# Mutating a minibinder against formamidopyrimidine-DNA glycosylase

The target, formamidopyrimidine-DNA glycosylase: MPELPEVETIRRDLTKLAIGERIVDVWVDPATAPLLLDGSPEAFREEVCGRRILRIDRRGKYLLFRLDDGRTWATHLRMTGRLVWRRSDAPPEPYERAWVRFESGHDLRWCDLRKFGRWRLISCDDEVLGQLGPEPLDPSFSAEALASMLRGRRAPVKAVLLDQRRIAGLGNIYADEALFAAGIRPDTPAGSLEAAAVRRLHEAITDVIRRGIERRGASFRDYVDANGEEGAQQMYVQVFRRTGKPCYRCGTPISRIVVGGRSTHFCPHCQPQAGQAERVR

The starting binder, 93 residues long: MEVEEFLGEVALTNNLEKAKERVEKIMDFFGAENVIIFKEYDEGEEVYQVSVYDELYDEEIIFVEVDDKEEGKKMLKEVDKWEEFAKIGELLN

Backbone model:
């Protein structure tokens, strides 16, 4: 599933490819249209045809295509979405559900196994982004800001990290990897973390996200970059989806539990329970 | 109630009768029109799962998990009957 590093990789690729492009056509598979769009494909096509992409921004896991009429085509890949740049005459992509066609003879192709992604045409970012938390790479996301988010909360630390209203763009992969790097067990009550642990976690979040971007994201299931190529971060994960495999630091088999409704991977030796506390019930 | 607190109270189950109760609680919490149910086999973890997606949490929320092949297949067939109560996301065969 695309998280901040995967979406940022796509944004950077598409900034090199799609800036200045004029939209001349749109296709959406009829079976996908009710899930992808608020209205009809015909209405969406009429609204965006003739427009140029001026800039591509990211907020959390959203891609924001800024159009020359002041509106924004906001897209979210959700769990299984791919967004790839192709020549218009190239063969269809696997699970191709939609495309936006440009005057240059290129397409931006939307591929989605589950048909779950979302497209919005918005005039104001708050229409879809108003409840998102701070960007984890923004300088305003400090160790003190993280401590404030965690203070007093009984919920597991991982569940708080996954809430997009707390930290925008941090998801299942990078939460597991950050908690491992910080030596924090994912089911630890968020409010019980000491200041030193919070500082380590803040550094770990920043580091794993930055490394994920440098390595062009993690391709475990469906993610590919805008050229259709796999990222490299999956080769560097320390715990994520390594259930039963030896921890690279200590050899202890990686444990899997469900925290906050998500598969959660950790090393029980490197990420011990604080004071022998049991997992959060 | 905050989403992370709600998730701490919704226990994971492998019991199909309890699974329907959990769907009802999830639909009451998120609003029935906002809930999409997903069912899948996670090959990497070798488990059958039923989950929901919440746009504000922006994560898949697993609430049923079964590692037994026969029980897992029965679970997925039972979930198909829930279409009347919640949208079911399209999955590949």
């Amino acid at each position: 599933m695309p998280e901040l590093p995967e979406v940022e990789t796509i944004r950077r690729d598409l900034t090199k490819l799609a800036i200045g492009e004029r939209i001349v056509d749109v296709w959406v598979d009829p079976a996908t249209a009710p899930l992808l769009l608020d209205g009809s494909p015909e209405a969406f096509r009429e609204e965006v045809c003739g427009r140029r992409i001026l800039r591509i921004d990211r907020r959390g896991k959203y891609l924001l295509f800024r159009l020359d009429d002041g509106r924004t085509w906001a897209t979210h890949l959700r769990m299984t979405g791919r967004l790839v740049w192709r020549r218009s005459d190239a063969p269809p992509e696997p699970y191709e559900r939609a495309w936006v066609r440009f005057e240059s003879g290129h397409d931006l192709r939307w591929c989605d196994l589950r048909k779950f992604g979302r497209w919005r045409l918005i005039s104001c970012d708050d229409e879809v982004l108003g409840q998102l938390g701070p960007e984890p790479l923004d300088p305003s996301f400090s160790a003190e800001a993280l401590a404030s988010m965690l203070r007093g909360r009984r919920a597991p630390v991982k569940a708080v990290l996954l809430d997009q209203r707390r930290i925008a763009g941090l998801g299942n992969i990078y939460a597991d990897e950050a908690l491992f790097a910080a030596g924090i067990r994912p089911d630890t009550p968020a409010g019980s973390l000491e200041a030193a642990a919070v500082r380590r976690l803040h550094e770990a979040i920043t580091d794993v996200i930055r490394r994920g971007i440098e390595r062009r994201g993690a391709s475990f299931r469906d993610y590919v970059d805008a050229n259709g190529e796999e990222g490299a971060q999956q080769m560097y994960v320390q715990v994520f989806r390594r259930t039963g495999k030896p921890c690279y630091r200590c050899g202890t088999p990686i444990s899997r539990i469900v925290v906050g409704g998500r598969s959660t991977h950790f090393c029980p030796h490197c990420q011990p329970q604080a004071g022998q506390a049991e997992r959060v019930r | 109630m905050e989403v992370e607190e709600f998730l701490g109270e919704v226990a994971l189950t492998n019991n199909l009768e309890k699974a329907k109760e959990r769907v009802e609680k999830i639909m009451d919490f998120f609003g029935a029109e906002n809930v999409i149910i997903f069912k899948e086999y996670d090959e990497g973890e070798e488990v059958y799962q039923v989950s929901v997606y919440d746009e504000l949490y922006d994560e898949e929320i697993i609430f049923v998990e079964v590692d037994d092949k026969e029980e897992g297949k029965k679970m997925l067939k039972e979930v198909d009957k829930w279409e009347e109560f919640a949208k079911i996301g399209e999955l590949l065969n």

The target site is rich in arginines, including Arg78, Arg114, Arg241, Arg256 and Arg262, with nonpolar surface at Met79, Phe116 and Val258. All structures and binding outcomes here are computed, not measured. Each variant is made from, and compared with, the best design so far, called the parent.

## Leu12→Glu + Glu65→Asp

Is predicted binding lower or higher after Leu12→Glu + Glu65→Asp? Much lower.

In the parent, loop residue Leu12 rests against target Val258, and strand residue Glu65 forms a salt bridge with target Arg256. The variant cannot be placed reliably. A charge beside valine and an acid with shorter reach are both plausible causes.

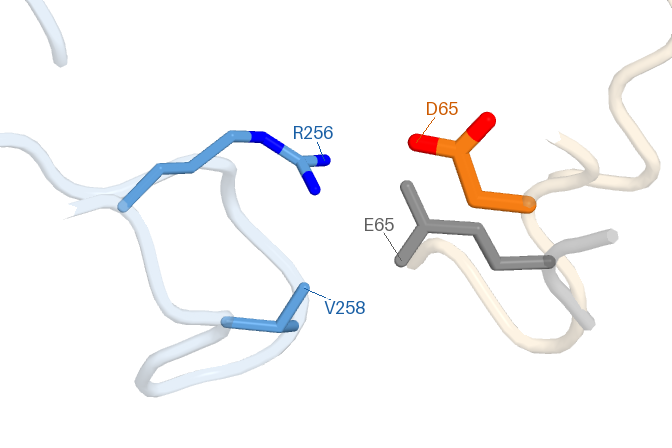
Glu65→Asp, overlaid on the parent's pose near target Arg256 and Val258, with the old side chain gray, the new one orange and target residues blue. Dashes in these pictures mark polar contacts in a single prediction; the description keeps to bonds found in a majority of the models.

## Leu7→Phe + Phe38→Thr + Tyr53→Phe

Would Leu7→Phe + Phe38→Thr + Tyr53→Phe be a gain or a loss for binding? A large predicted loss.

The parent's helical Leu7 meets target Gly260. On its strands, Phe38 lies against target Met79, Arg114 and Phe116, and Tyr53 against target Arg78 and Phe116. No trustworthy complex emerges for the variant. A small threonine probably cannot replace the ring at 38, though the other mutations may share the blame.

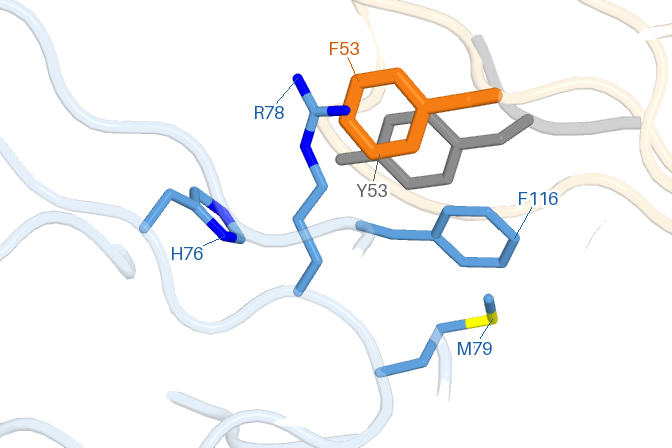
Tyr53→Phe with target His76, Arg78, Met79 and Phe116.

## Val3→Thr + Leu56→Gln + Glu65→Met

Suppose Val3→Thr + Leu56→Gln + Glu65→Met were present. Would the binder become poorer? Yes, far poorer in the prediction.

Binder Val3 and Leu56 only graze target Arg165, whereas Glu65 pairs with target Arg256, a salt bridge that neutral methionine cannot make. That loss is a reasonable suspect, but the variant's placement is uncertain and its mutations cannot be separated.

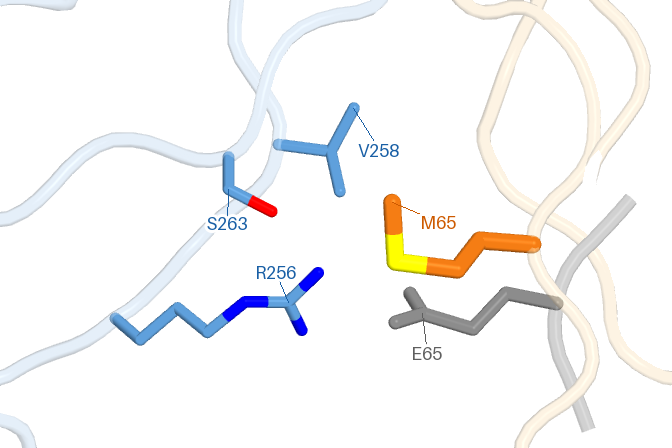
Glu65→Met, overlaid on the parent's pose near target Arg256, Val258 and Ser263.

## Gly44→Tyr

How does Gly44→Tyr compare with the parent in predicted affinity? It outperforms the parent and is carried forward.

Gly44, in a binder loop, hardly reaches target Arg241. Tyrosine lies against that arginine, and an aromatic face suits its flat, charged end. Elsewhere, binder Tyr53 gains contact with target Met1, while binder Asp42 and Glu45 lose salt bridges to target Arg241 and Arg256, respectively. The new packing apparently outweighs those losses.

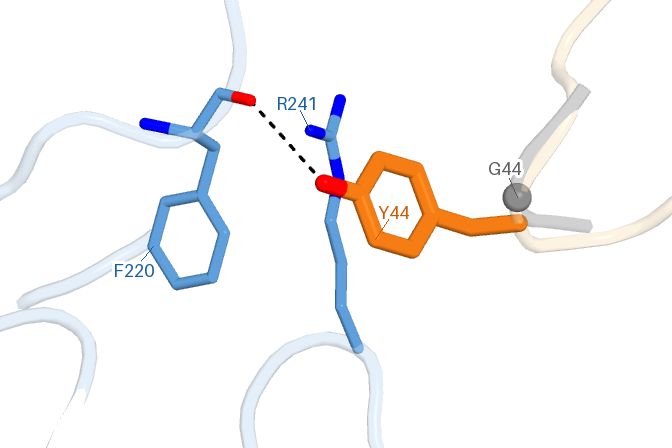
Gly44→Tyr with target Phe220 and Arg241.

## Glu45→Gln

If we introduce Glu45→Gln, should we expect improvement? No, expect a steep decline.

Binder loop residue Glu45 hydrogen-bonds to target Thr243 and His265 and leans on target Arg256. Glutamine keeps the arginine contact but loses the hydrogen bonds, and binder Ile62 loses its packing against target Gly261. Since side-chain size hardly changes, this lone mutation suggests that the charged carboxylate itself matters.

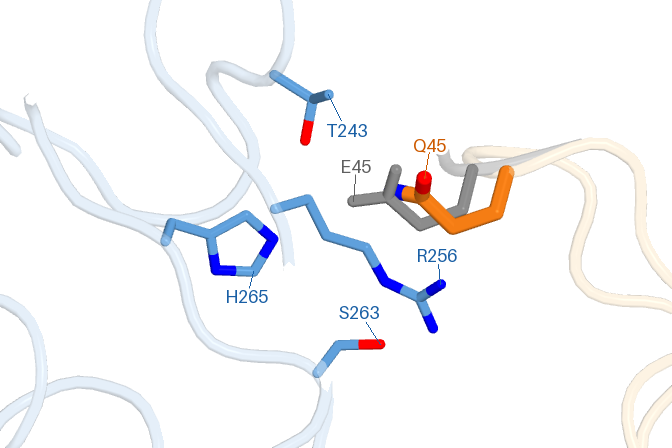
Glu45→Gln with target Thr243, Arg256, Ser263 and His265.

## Glu40→Ala + Glu55→Thr + Glu90→Ser

Does Glu40→Ala + Glu55→Thr + Glu90→Ser leave the target bound more firmly? No, less firmly, as modelled.

On the binder's first strand, Ala40 gives up salt bridges to target Arg114 and Arg221. Loop residue Thr55 only brushes target Arg78, where glutamate both packs and pairs charges. Binder position 90 is marginal either way. Binder Phe38 also loses contact with target Met79 and Arg114. A new bridge from binder Asp58 to target Arg78 seems too little compensation.

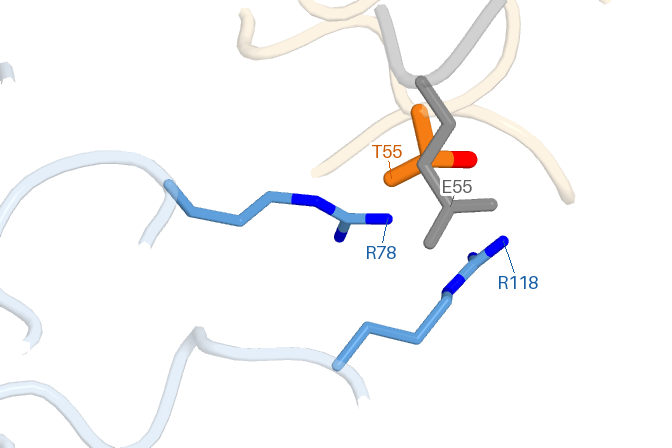
Glu55→Thr with target Arg78 and Arg118.

## Glu40→Thr + Glu55→Phe

Is predicted binding lower or higher after Glu40→Thr + Glu55→Phe? Higher, and this variant becomes the parent.

The same glutamate salt bridges disappear, but these replacements offer something back. Binder Thr40 hydrogen-bonds to target Arg114, as does the backbone of binder Lys39, and Phe55 spreads across target Arg78 and Phe116. Neither acid therefore seems essential when other contacts take its place, although neither mutation can be credited alone.

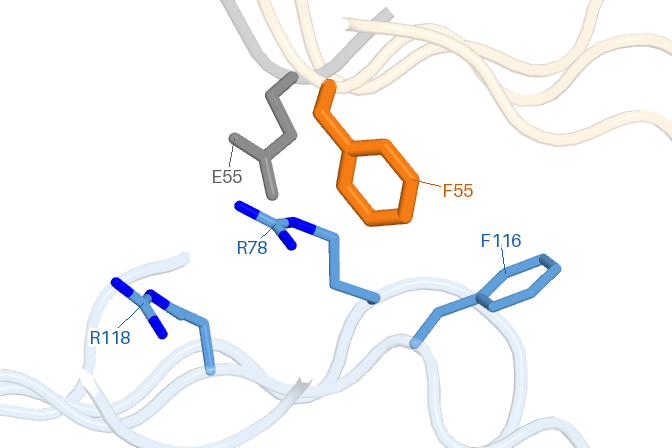
Glu55→Phe with target Arg78, Phe116 and Arg118.

## Ile36→Val

Would Ile36→Val be a gain or a loss for predicted binding? Neither, so the parent stays.

Either side chain reaches target Phe116 from the binder's first strand, which suggests that isoleucine's extra carbon is dispensable. Farther away, binder Glu4 trades contacts with target Arg153 and Ala155 for packing against target Asp163, without evident cost.

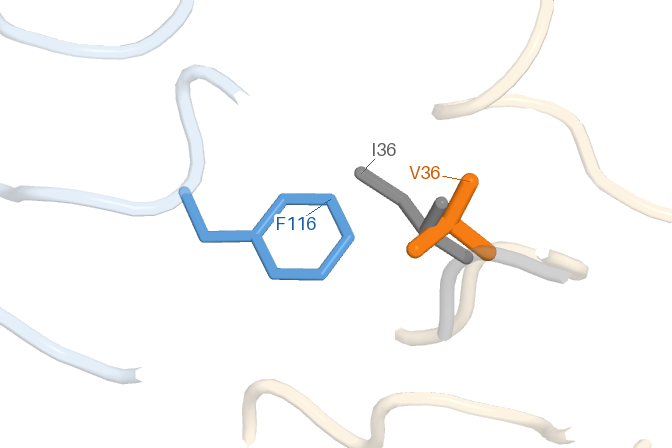
Ile36→Val with target Phe116.

## Glu4→Ser + Phe38→Tyr + Lys73→Leu

Suppose the binder carried Glu4→Ser + Phe38→Tyr + Lys73→Leu. Would it bind more poorly? No, it is predicted to bind about as well, and the parent stays.

In the binder's first helix, Ser4 loses salt bridges to target Arg153, Arg165 and Arg166 but still touches target Ala159 and Val160. Binder Glu2 picks up Arg153, perhaps compensating. Binder Tyr38 keeps the ring's contacts with target Met79, Arg114 and Phe116, and position 73 makes no lasting contact in either form.

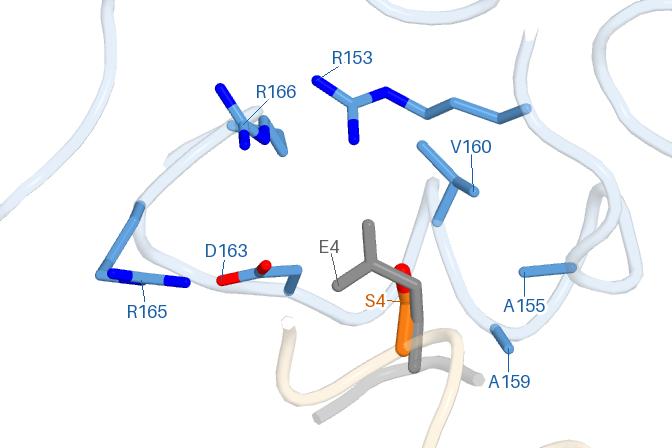
Glu4→Ser with target Arg153, Ala159, Val160, Arg165 and Arg166.

## Glu5→Val + Leu12→Lys + Tyr44→Arg

How does Glu5→Val + Leu12→Lys + Tyr44→Arg compare with the parent in computed affinity? It falls far short.

The parent's Glu5 only skims target Ala155, but Leu12 covers target Val258, and Tyr44 sits against target Phe220 and Arg241 while hydrogen-bonding to the Phe220 backbone. The variant has no dependable modelled position. Replacing packing residues with positive charges plausibly costs contact and adds repulsion from this arginine-rich surface.

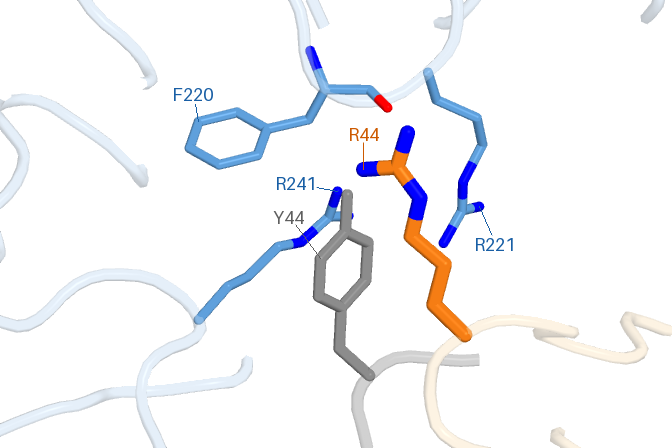
Tyr44→Arg, overlaid on the parent's pose near target Phe220, Arg221 and Arg241.

## Glu4→Ser + Glu60→Leu

If we introduce Glu4→Ser + Glu60→Leu, should we expect improvement? No, expect no meaningful change, so neither is kept.

Binder Ser4 again sheds its salt bridges as Glu2 takes up target Arg153. On the binder's third strand, Leu60 loses the charge pairing with target Arg262 but still lies along it and adds contact with target Met1. Nonpolar packing may offset the missing bridge.

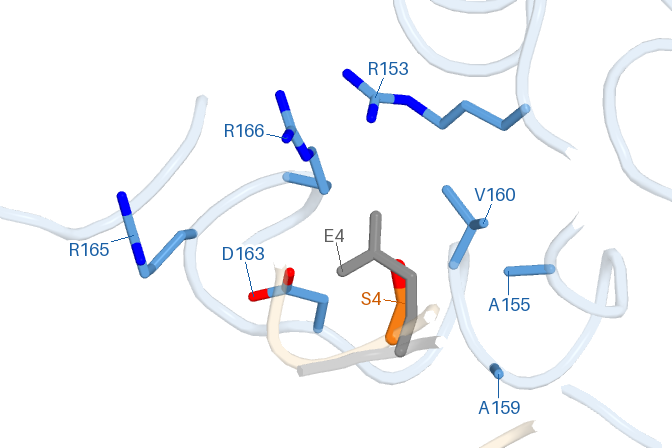
Glu4→Ser with target Arg153, Ala159, Val160, Arg165 and Arg166.

## Val3→Leu + Ile37→Phe + Glu59→Gln

Does Val3→Leu + Ile37→Phe + Glu59→Gln leave the target bound more firmly? Yes, more firmly by prediction, and all three mutations pass into the parent.

The contacts do not explain the gain. Binder position 3 stays at the fringe of target Asp163 and Arg165, strand position 37 has no persistent target partner before or after, and Gln59, on the third strand, loses a salt bridge to target Arg262.

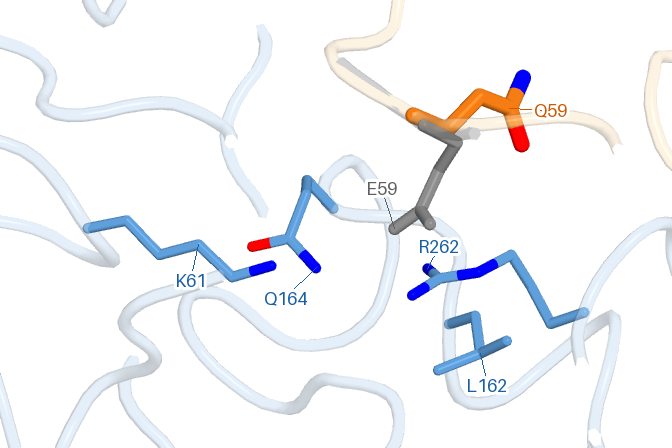
Glu59→Gln with target Lys61, Leu162, Gln164 and Arg262.

## Glu4→Ser + Glu60→Leu

In this new parent, is predicted binding lower or higher after Glu4→Ser + Glu60→Leu? Essentially the same, and the parent is retained.

Binder Ser4 exchanges bridges to target Arg153 and Arg166 for contact with target Ala159 and Val160, while binder Glu2 takes over both arginines. Binder Leu60 loses its bridge but still touches target Met79 and Arg262, and adds Met1. Once more, the trades appear to balance.

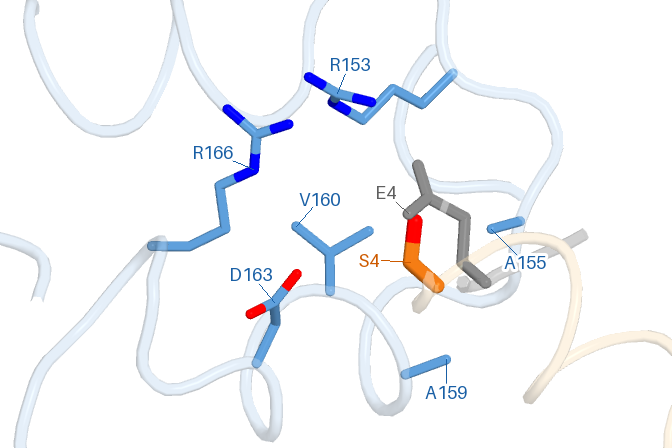
Glu4→Ser with target Arg153, Ala159, Val160 and Arg166.

## Tyr44→Ser + Glu65→Arg

Would Tyr44→Ser + Glu65→Arg be a gain or a loss for binding? A large predicted loss.

Binder Ser44 loses tyrosine's hold on target Arg241 and the Phe220 backbone. Binder Arg65 gains a hydrogen bond to target Ser263 but sets a positive charge against target Arg256, formerly its position's salt-bridge partner. Either change could be costly, and a restored bridge from binder Glu45 to Arg256 does not rescue the variant.

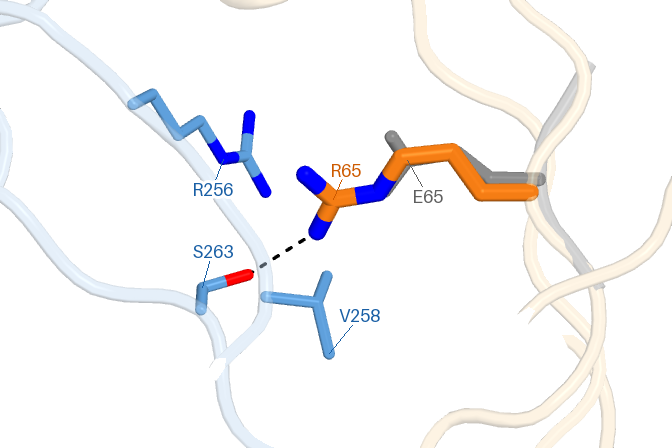
Glu65→Arg with target Arg256, Val258 and Ser263.

## The resulting design and what the target favors

The best design overall carries Val3→Leu + Ile37→Phe + Glu40→Thr + Gly44→Tyr + Glu55→Phe + Glu59→Gln. It is predicted to bind far better than the start, with a confidently modelled interface.

Its sequence: MELEEFLGEVALTNNLEKAKERVEKIMDFFGAENVIFFKTYDEYEEVYQVSVYDFLYDQEIIFVEVDDKEEGKKMLKEVDKWEEFAKIGELLN

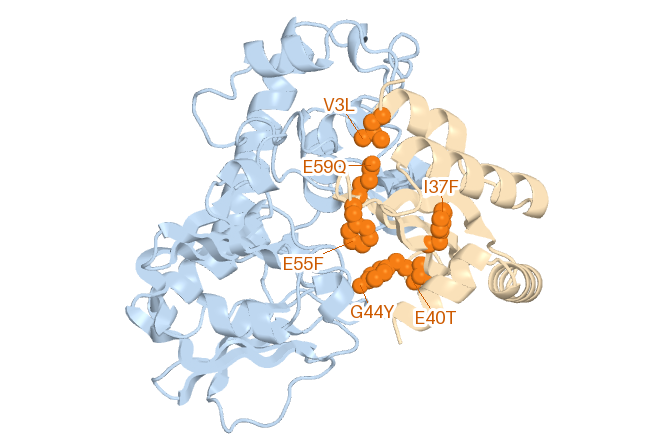
The whole final complex, with the target pale blue, the binder pale orange and side chains that differ from the start as orange spheres.

The predictions favor aromatic rings against this target's arginines and nonpolar patches. The clearest case is binder Tyr44 against target Arg241. Binder Phe38, Tyr53 and Phe55 gather around target Phe116, with tyrosine also tolerated at 38 and either isoleucine or valine at 36.

They also favor acids in particular places: binder Glu45 facing target Thr243 and His265, and probably Glu65 facing target Arg256. Binder Leu12 likewise seems worth keeping against target Val258, although positions 12 and 65 change only alongside others. The binder's acids at 4, 40, 55, 59 and 60 are replaceable in suitable combinations, such as a hydrogen-bonding threonine at 40 with a ring at 55.

The predictions argue against neutralizing binder Glu45 and, less directly, against a charge at 12, a small side chain at 38 or 44, a positive charge at 44, and a shorter, neutral or positive replacement for Glu65.